The starting design was an 89-residue minibinder that lay against a c-type cytochrome from Anaeromyxobacter, possibly a single domain of that protein, using its first and third helices.

Target sequence: MKRLALALALLATAAVARADEAPALFSQKCAVCHGKDGKGTPAGQKMGAKDLTALKLSHEDLVKDISNGQGKMPAFKGKLTDAQIESLAKYVKGGLK

Starting binder: QSKKELDEERAKVIFPVYDDAVDIFQALRAEYPGAPPKDLMAIALVRAKKQHGGISPKSFEMVQLMAKERAKIVETEEAEAAGLPPPNN

In silico complex, binder last:
Amino acid sequence: MKRLALALALLATAAVARADEAPALFSQKCAVCHGKDGKGTPAGQKMGAKDLTALKLSHEDLVKDISNGQGKMPAFKGKLTDAQIESLAKYVKGGLK
Amino acid sequence: QSKKELDEERAKVIFPVYDDAVDIFQALRAEYPGAPPKDLMAIALVRAKKQHGGISPKSFEMVQLMAKERAKIVETEEAEAAGLPPPNN
Repeated sequence: MKRLALALALLATAAVARADEAPALFSQKCAVCHGKDGKGTPAGQKMGAKDLTALKLSHEDLVKDISNGQGKMPAFKGKLTDAQIESLAKYVKGGLK
Repeated sequence: QSKKELDEERAKVIFPVYDDAVDIFQALRAEYPGAPPKDLMAIALVRAKKQHGGISPKSFEMVQLMAKERAKIVETEEAEAAGLPPPNN
């Protein structure tokens, strides 16, 4: 009974998200301006969004830009966790994959 | 106030109104899961505008454009989850 209950609890806690959080977070927070492909949307282009697939920024520079904002892009520090910002920077640096 | 500073101030207004519209949109999707996302977003925009009575028409046009892009993303993601081709917009 106790070992079965623990196994069921572990299976229930296997509701831990199996999807990569960065693509979903990017879609929810970034894609409105940058597009899911990183090339920009009409809204993003009017706001000065750059083609993310052509960026040559380091991981650290991406973290800094996402955290502090740049131009019309809002700062996400305090709105997203540091881990979420790191994941987004890695996702963008890796070519949105 | 320079044009650059004014544009940055408009962005500070645009993003909070857009975020509220998205929050309302998500609640409406939970209430009406079969309704087209673009129709629910239109309702959400009306409600967000009422909550933010100080937003200029020009700034709200930007909110509307962003909301339209968000609704397209949601429609595409729903089509992919259903194994359908993306909607032709």

From helix 1, Asp7 and Ala11 met the target's Lys72, Phe15 rested on its Met47 and Pro74, and Tyr18 on its Val32. From helix 3, Met62 and Leu65 covered the target's Ala43 and Lys46, Met66 reached its Val32, and Glu69 its Thr41. Farther along, Arg70, Ile73 and Glu77 faced the target's Ser27, Ala31 and Lys36. All structures and outcomes here were computed, and none was measured.

The first step, M66V+E69L, gave a variant that was predicted to bind far less strongly. The binder's Met66 had lain against target Val32, and its Glu69 against target Thr41. Valine shortened one side chain and leucine removed the other's charge, but with no reliable pose for the variant, I could not apportion the loss.

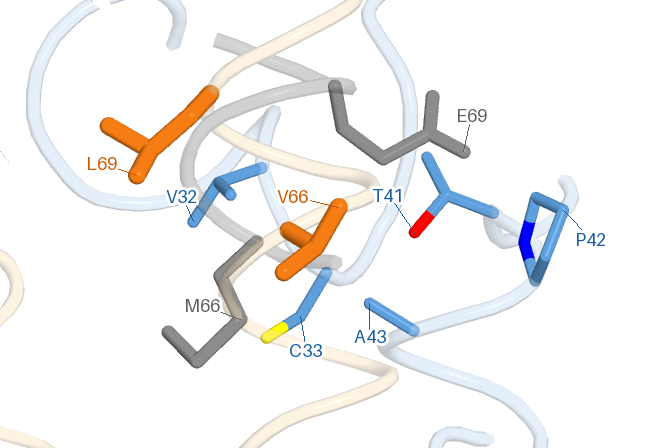
M66V+E69L laid onto the earlier pose near target Val32 and Thr41, with old side chains gray, new ones orange and target residues blue. In every panel, a dashed line is a polar contact in that particular model; a bond that most other predictions lack is treated as absent in the text.

As for Y18V+L65E, the binder ended up much worse in the prediction. Valine could hardly match the reach of the tyrosine ring toward target Val32, while glutamate put a charge where leucine had covered target Ala43 and Lys46. The complex was too uncertain to separate these effects.

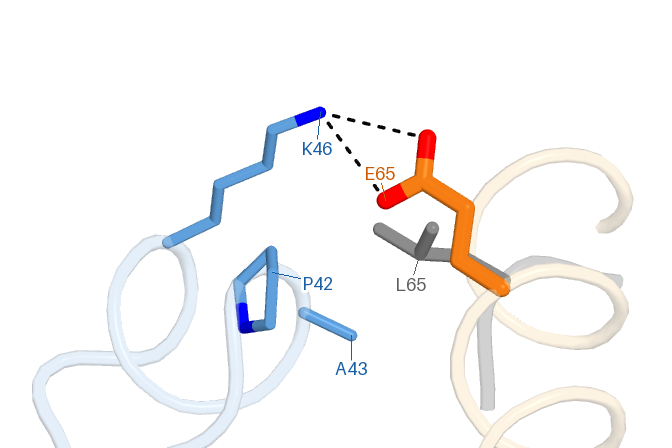
L65E beside target Pro42, Ala43 and Lys46.

For L65V+R70L, the model expected binding to fall. The shorter Val65 kept target Ala43 but lost Lys46, and Leu70 could not make arginine's hydrogen bond to the backbone of target Ser27. New contacts from binder Glu69 to target Val32 and binder Glu80 to target Lys36 apparently did not compensate.

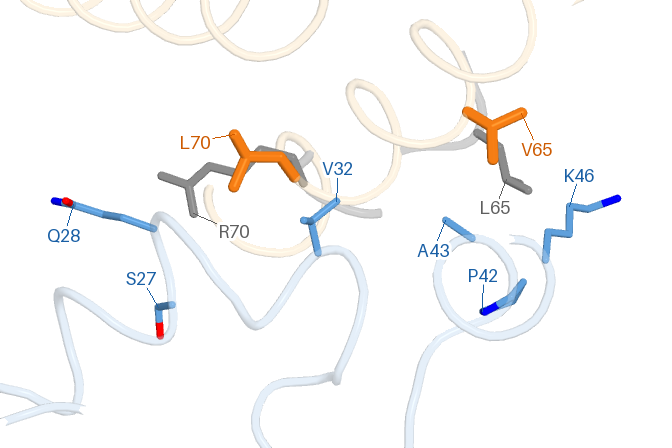
L65V+R70L with target Ser27, Val32, Ala43 and Lys46.

With D19F+Q26K, predicted engagement was comparable to that of the working design. Neither helix 1 position had held a steady contact. Phe19 now leaned on target Phe76, while Lys26 brought its positive charge close to target Lys29. A gain and a penalty may have cancelled, or both may have mattered little. The starting sequence stayed in place.

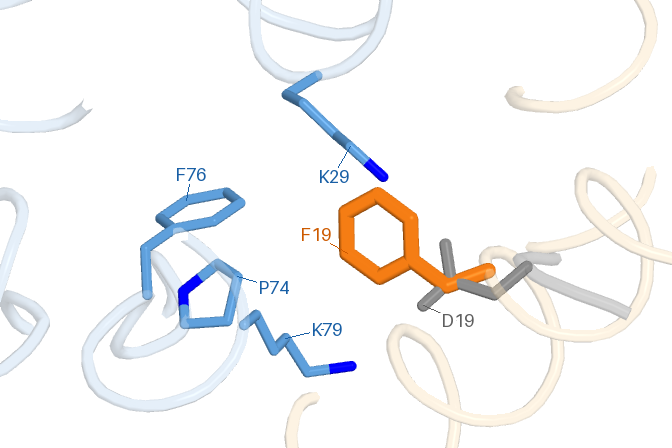
D19F with target Phe76 and nearby Lys29, Pro74 and Lys79.

The modeled complex suggested that E69D+R70Q loosened binding. Gln70 preserved the hydrogen bond to the target's Ser27 backbone, but Asp69, one methylene shorter than glutamate, only grazed target Thr41 and Pro42. Binder Glu8 picked up a contact with target Lys72. I suspected the lost reach at 69, though the pairing left that unproven.

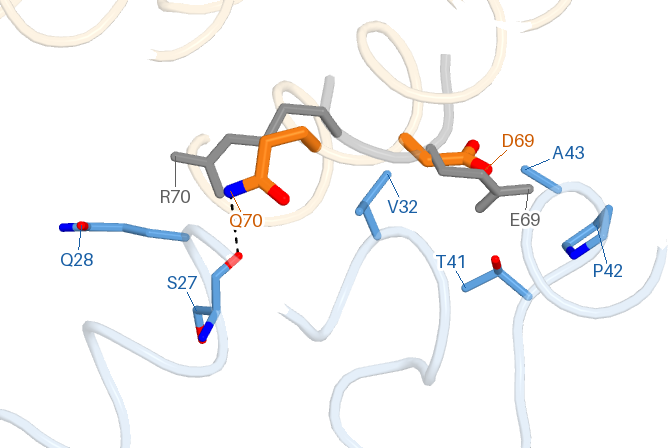
E69D+R70Q with target Ser27, Thr41 and Pro42.

What E69R did was reduce predicted binding sharply. No dependable pose remained, and this time a single change was responsible. Glutamate had fitted against target Thr41, in a stretch that also carries Lys46, so a longer, positive side chain may have suited neither the space nor the local charge.

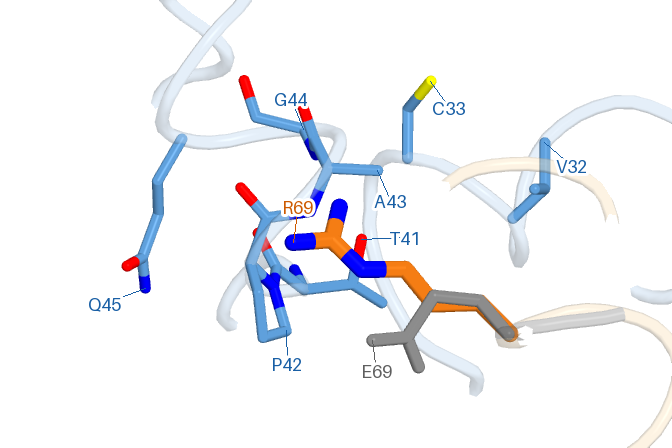
E69R laid onto the earlier pose near target Thr41, Pro42 and Ala43.

The F15L+E77D variant was predicted to bind less strongly. Leu15 retained target Pro74 but no longer spanned across to Met47 as the ring had. Asp77 kept the salt bridge to target Lys36 but lost the hydrogen bond to Ser27. Each shortening thus gave up a partner, and an added bridge from binder Glu80 to that lysine did not seem to make up for it.

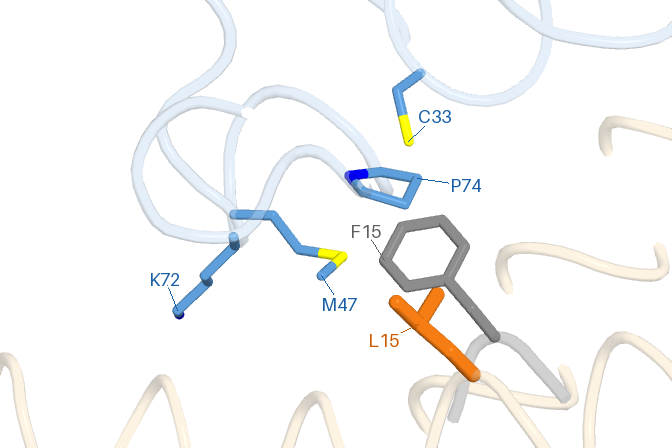
F15L with target Met47 and Pro74.

With Y18R, the modeled binder ended up far worse and had no trustworthy pose. Tyrosine had presented an aromatic face to target Val32, whereas arginine offered a flexible, charged chain to that hydrophobic spot. Both replacements of Tyr18 had now accompanied large losses, which suggested that the ring mattered.

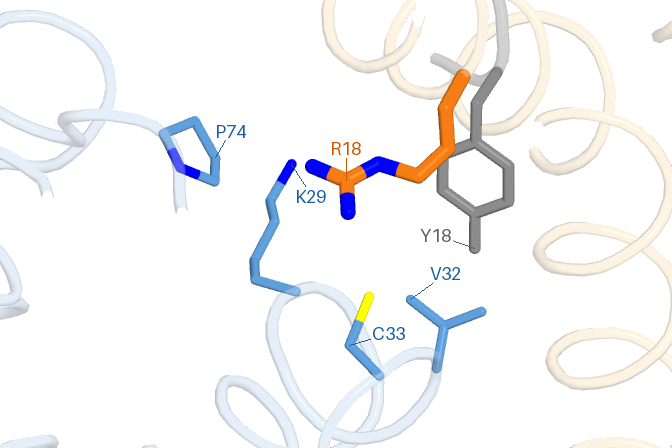
Y18R near target Lys29, Val32, Cys33 and Pro74.

For E77R, binding was expected to drop. Arginine still made a hydrogen bond to target Ser27, but the salt bridge to target Lys36 was gone. The polar contact alone appeared insufficient, as one might expect when a carboxylate facing a lysine is replaced by another positive charge.

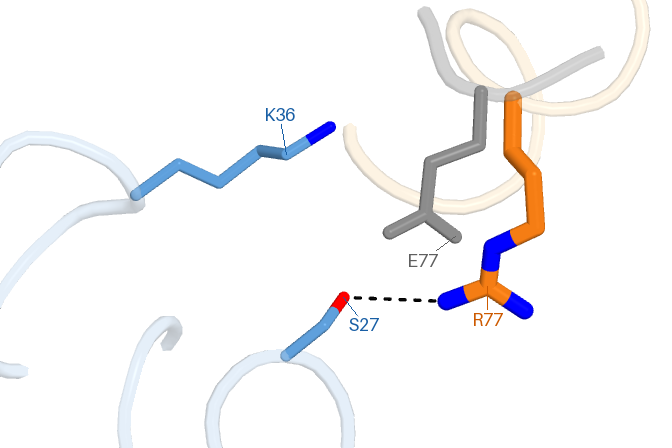
E77R with target Ser27 and Lys36.

D7P+L65E left computed engagement about level and was not kept. Pro7 gave up aspartate's salt bridge and only brushed target Lys72, while Glu65 traded leucine's nonpolar contacts for a salt bridge to target Lys46. Glutamate could therefore be accommodated at 65, which pointed toward Y18V as the likelier problem in the second step.

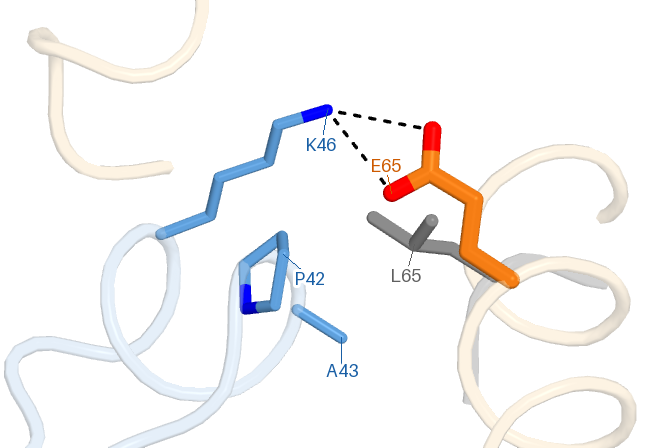
L65E with target Lys46, Pro42 and Ala43.

The model suggested that D7W did not appreciably change binding. Tryptophan lay against target Lys72 without aspartate's salt bridge. An indole can sit comfortably along a lysine side chain, so one interaction may have replaced another, although position 7 may simply have been permissive.

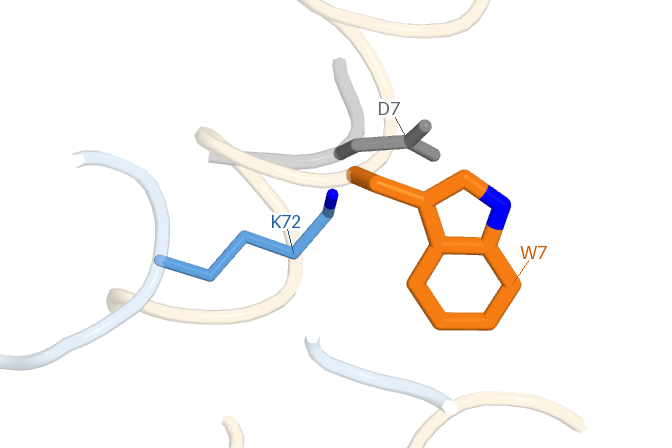
D7W beside target Lys72.

What P16K did was boost predicted binding greatly, and it gave the new working design. Neither proline nor lysine at this helix 1 position touched the target steadily. Elsewhere, binder Glu8 gained a contact with target Gly71 and binder Glu80 a bridge to target Lys36, while binder Asp7 lost its hold on target Lys72. Those shifts did not readily explain so large a gain. Proline lacks the amide hydrogen needed for regular helical bonding, so my inference was that removing it let the helix settle better.

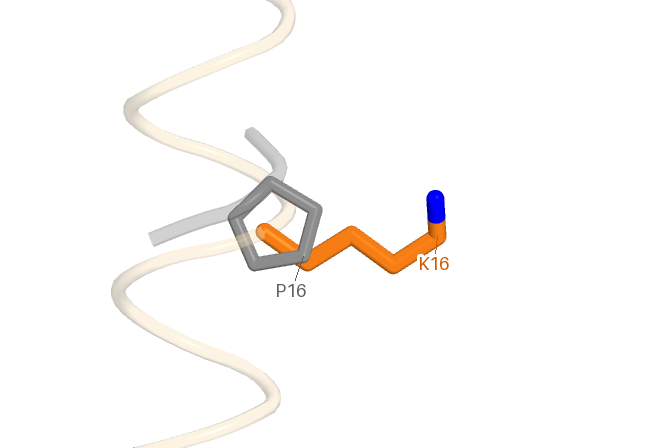
P16K, with no target residue close enough to be drawn.

The M66Y variant of this new working design was expected to bind far less strongly. Methionine had contacted target Val32, and tyrosine added Cys33, Ala43 and Met47. However, binder Phe15 lost target Met47, and binder Met62 and Leu65 both lost target Ala43. The bulky ring seemed to displace its neighbors, a cost not recovered by a new salt bridge from binder Asp19 to target Lys79.

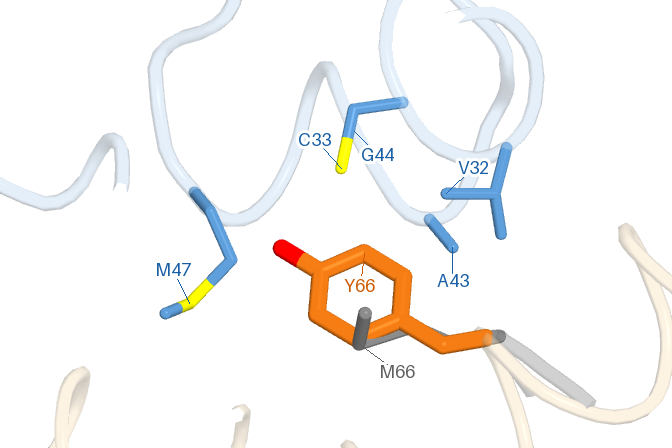
M66Y among target Val32, Cys33, Ala43 and Met47.

As for D7E+R70Q, the binder was predicted to do about as well as before, and neither change was retained. The longer Glu7 formed a salt bridge with target Lys72, which Asp7 now scarcely reached. Gln70, this time, lost the hydrogen bond to the target's Ser27 backbone. The two effects may have offset each other.

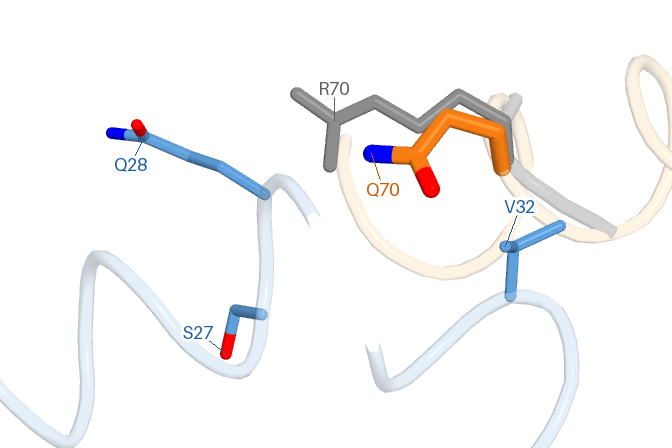
R70Q near target Ser27, Gln28 and Val32.

For E8I, the model expected binding to hold. Glutamate had rested against Gly71 in a target loop, and the branched isoleucine made only glancing contact there. That interaction seemed to contribute little, and Glu8 stayed.

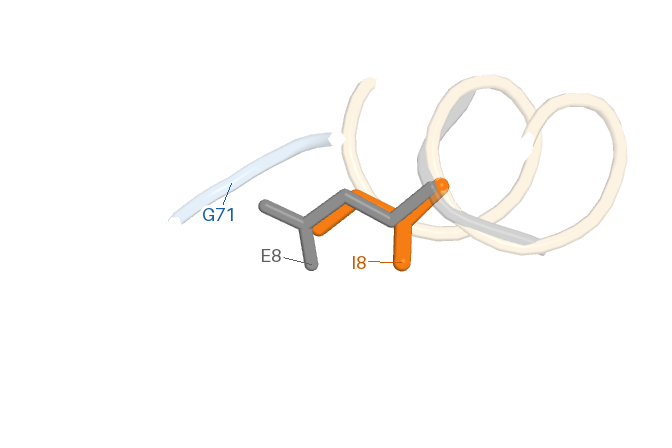
E8I near target Gly71.

With E8A+E69N, predicted engagement was greatly reduced. Ala8 had no steady partner, and Asn69 merely skimmed target Val32, Thr41, Pro42 and Ala43, although binder Arg70 gained a contact with target Gln28. Since position 8 had just tolerated a change, the shorter, uncharged residue at 69 was the likelier cause, though it was not tested alone.

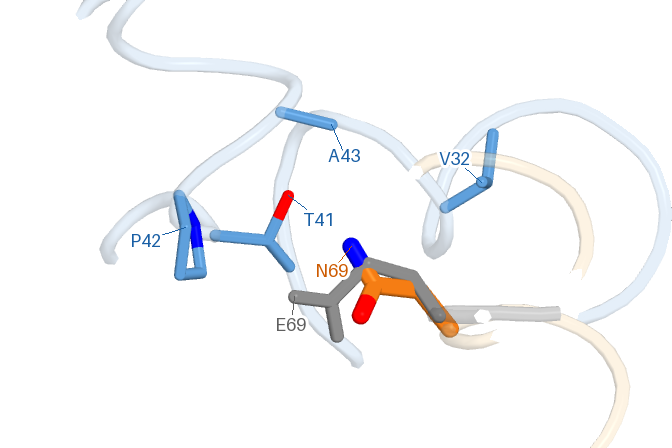
E69N near target Val32, Thr41, Pro42 and Ala43.

The modeling suggested that L65G+E69R loosened binding severely. No convincing pose emerged. Glycine removed the side chain covering target Ala43 and Lys46 and is a poor helix former, while arginine again displaced the glutamate at target Thr41. E69R alone had caused a large loss in the starting design, so glycine's share was unclear.

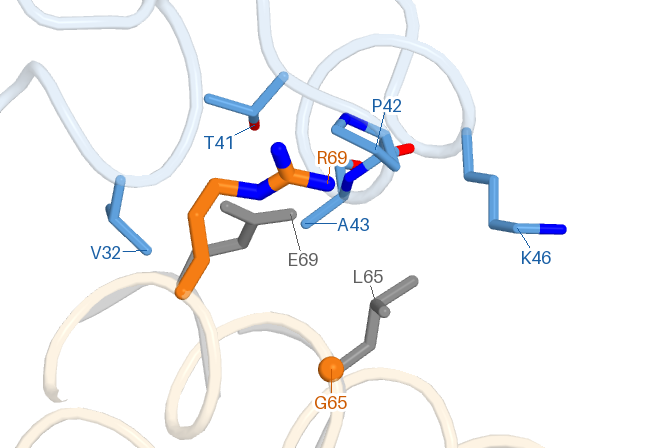
L65G+E69R laid onto the earlier pose near target Thr41, Ala43 and Lys46.

What D7E+T76R did was raise predicted binding substantially, and both changes were kept. Glu7 again formed the salt bridge to target Lys72 that Asp7 had lost. Position 76, in helix 3, had no steady target contact as threonine or arginine, and binder Glu80 lost its bridge to target Lys36. Arginine favors helices more than threonine does and may have helped indirectly, but neither change was tested alone, so the credit belonged to the pair.

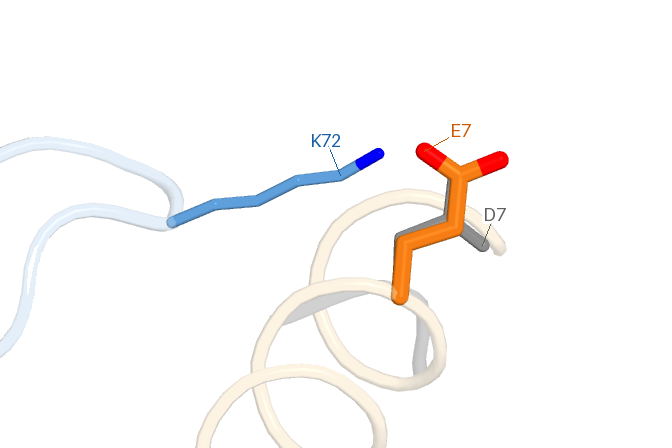
D7E beside target Lys72.

That last variant was the best of the run. It carried D7E+P16K+T76R, had a confidently modeled interface, and was predicted to bind far better than the starting design.

Final binder: QSKKELEEERAKVIFKVYDDAVDIFQALRAEYPGAPPKDLMAIALVRAKKQHGGISPKSFEMVQLMAKERAKIVEREEAEAAGLPPPNN

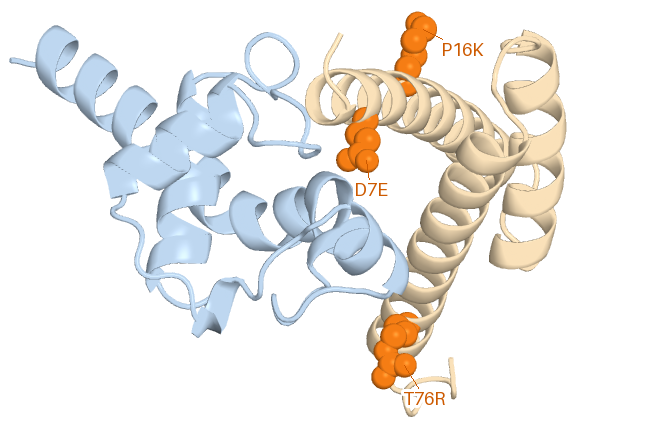
The final complex, with the target pale blue, the binder pale orange and the side chains at 7, 16 and 76 as orange spheres.

Taken together, the predictions favored a nonpolar center flanked by acidic side chains reaching the target's lysines. On the binder, that meant aromatic Tyr18 against target Val32, and probably Phe15 across target Cys33, Met47 and Pro74. Met62 and Leu65 covered target Ala43 and Lys46, with glutamate a possible alternative at 65, and flexible methionine suited 66 better than tyrosine. Every variant that replaced Glu69, at target Thr41, fared worse. Glu77 served both target Ser27 and Lys36, beside binder Ile73 on target Ala31 and binder Arg70 at the target's Ser27 backbone, though the need for arginine remained unsettled. Binder positions 7 and 8 were forgiving, with Glu7 able to reach target Lys72.

The predictions argued against arginine at binder positions 18, 69 and 77, against crowding 66, and, less cleanly, against shortening the side chains that spanned the interface. They also favored attention to the helices behind that surface, since both large gains included a good helix former, Lys16 or Arg76, at a position with no steady target contact.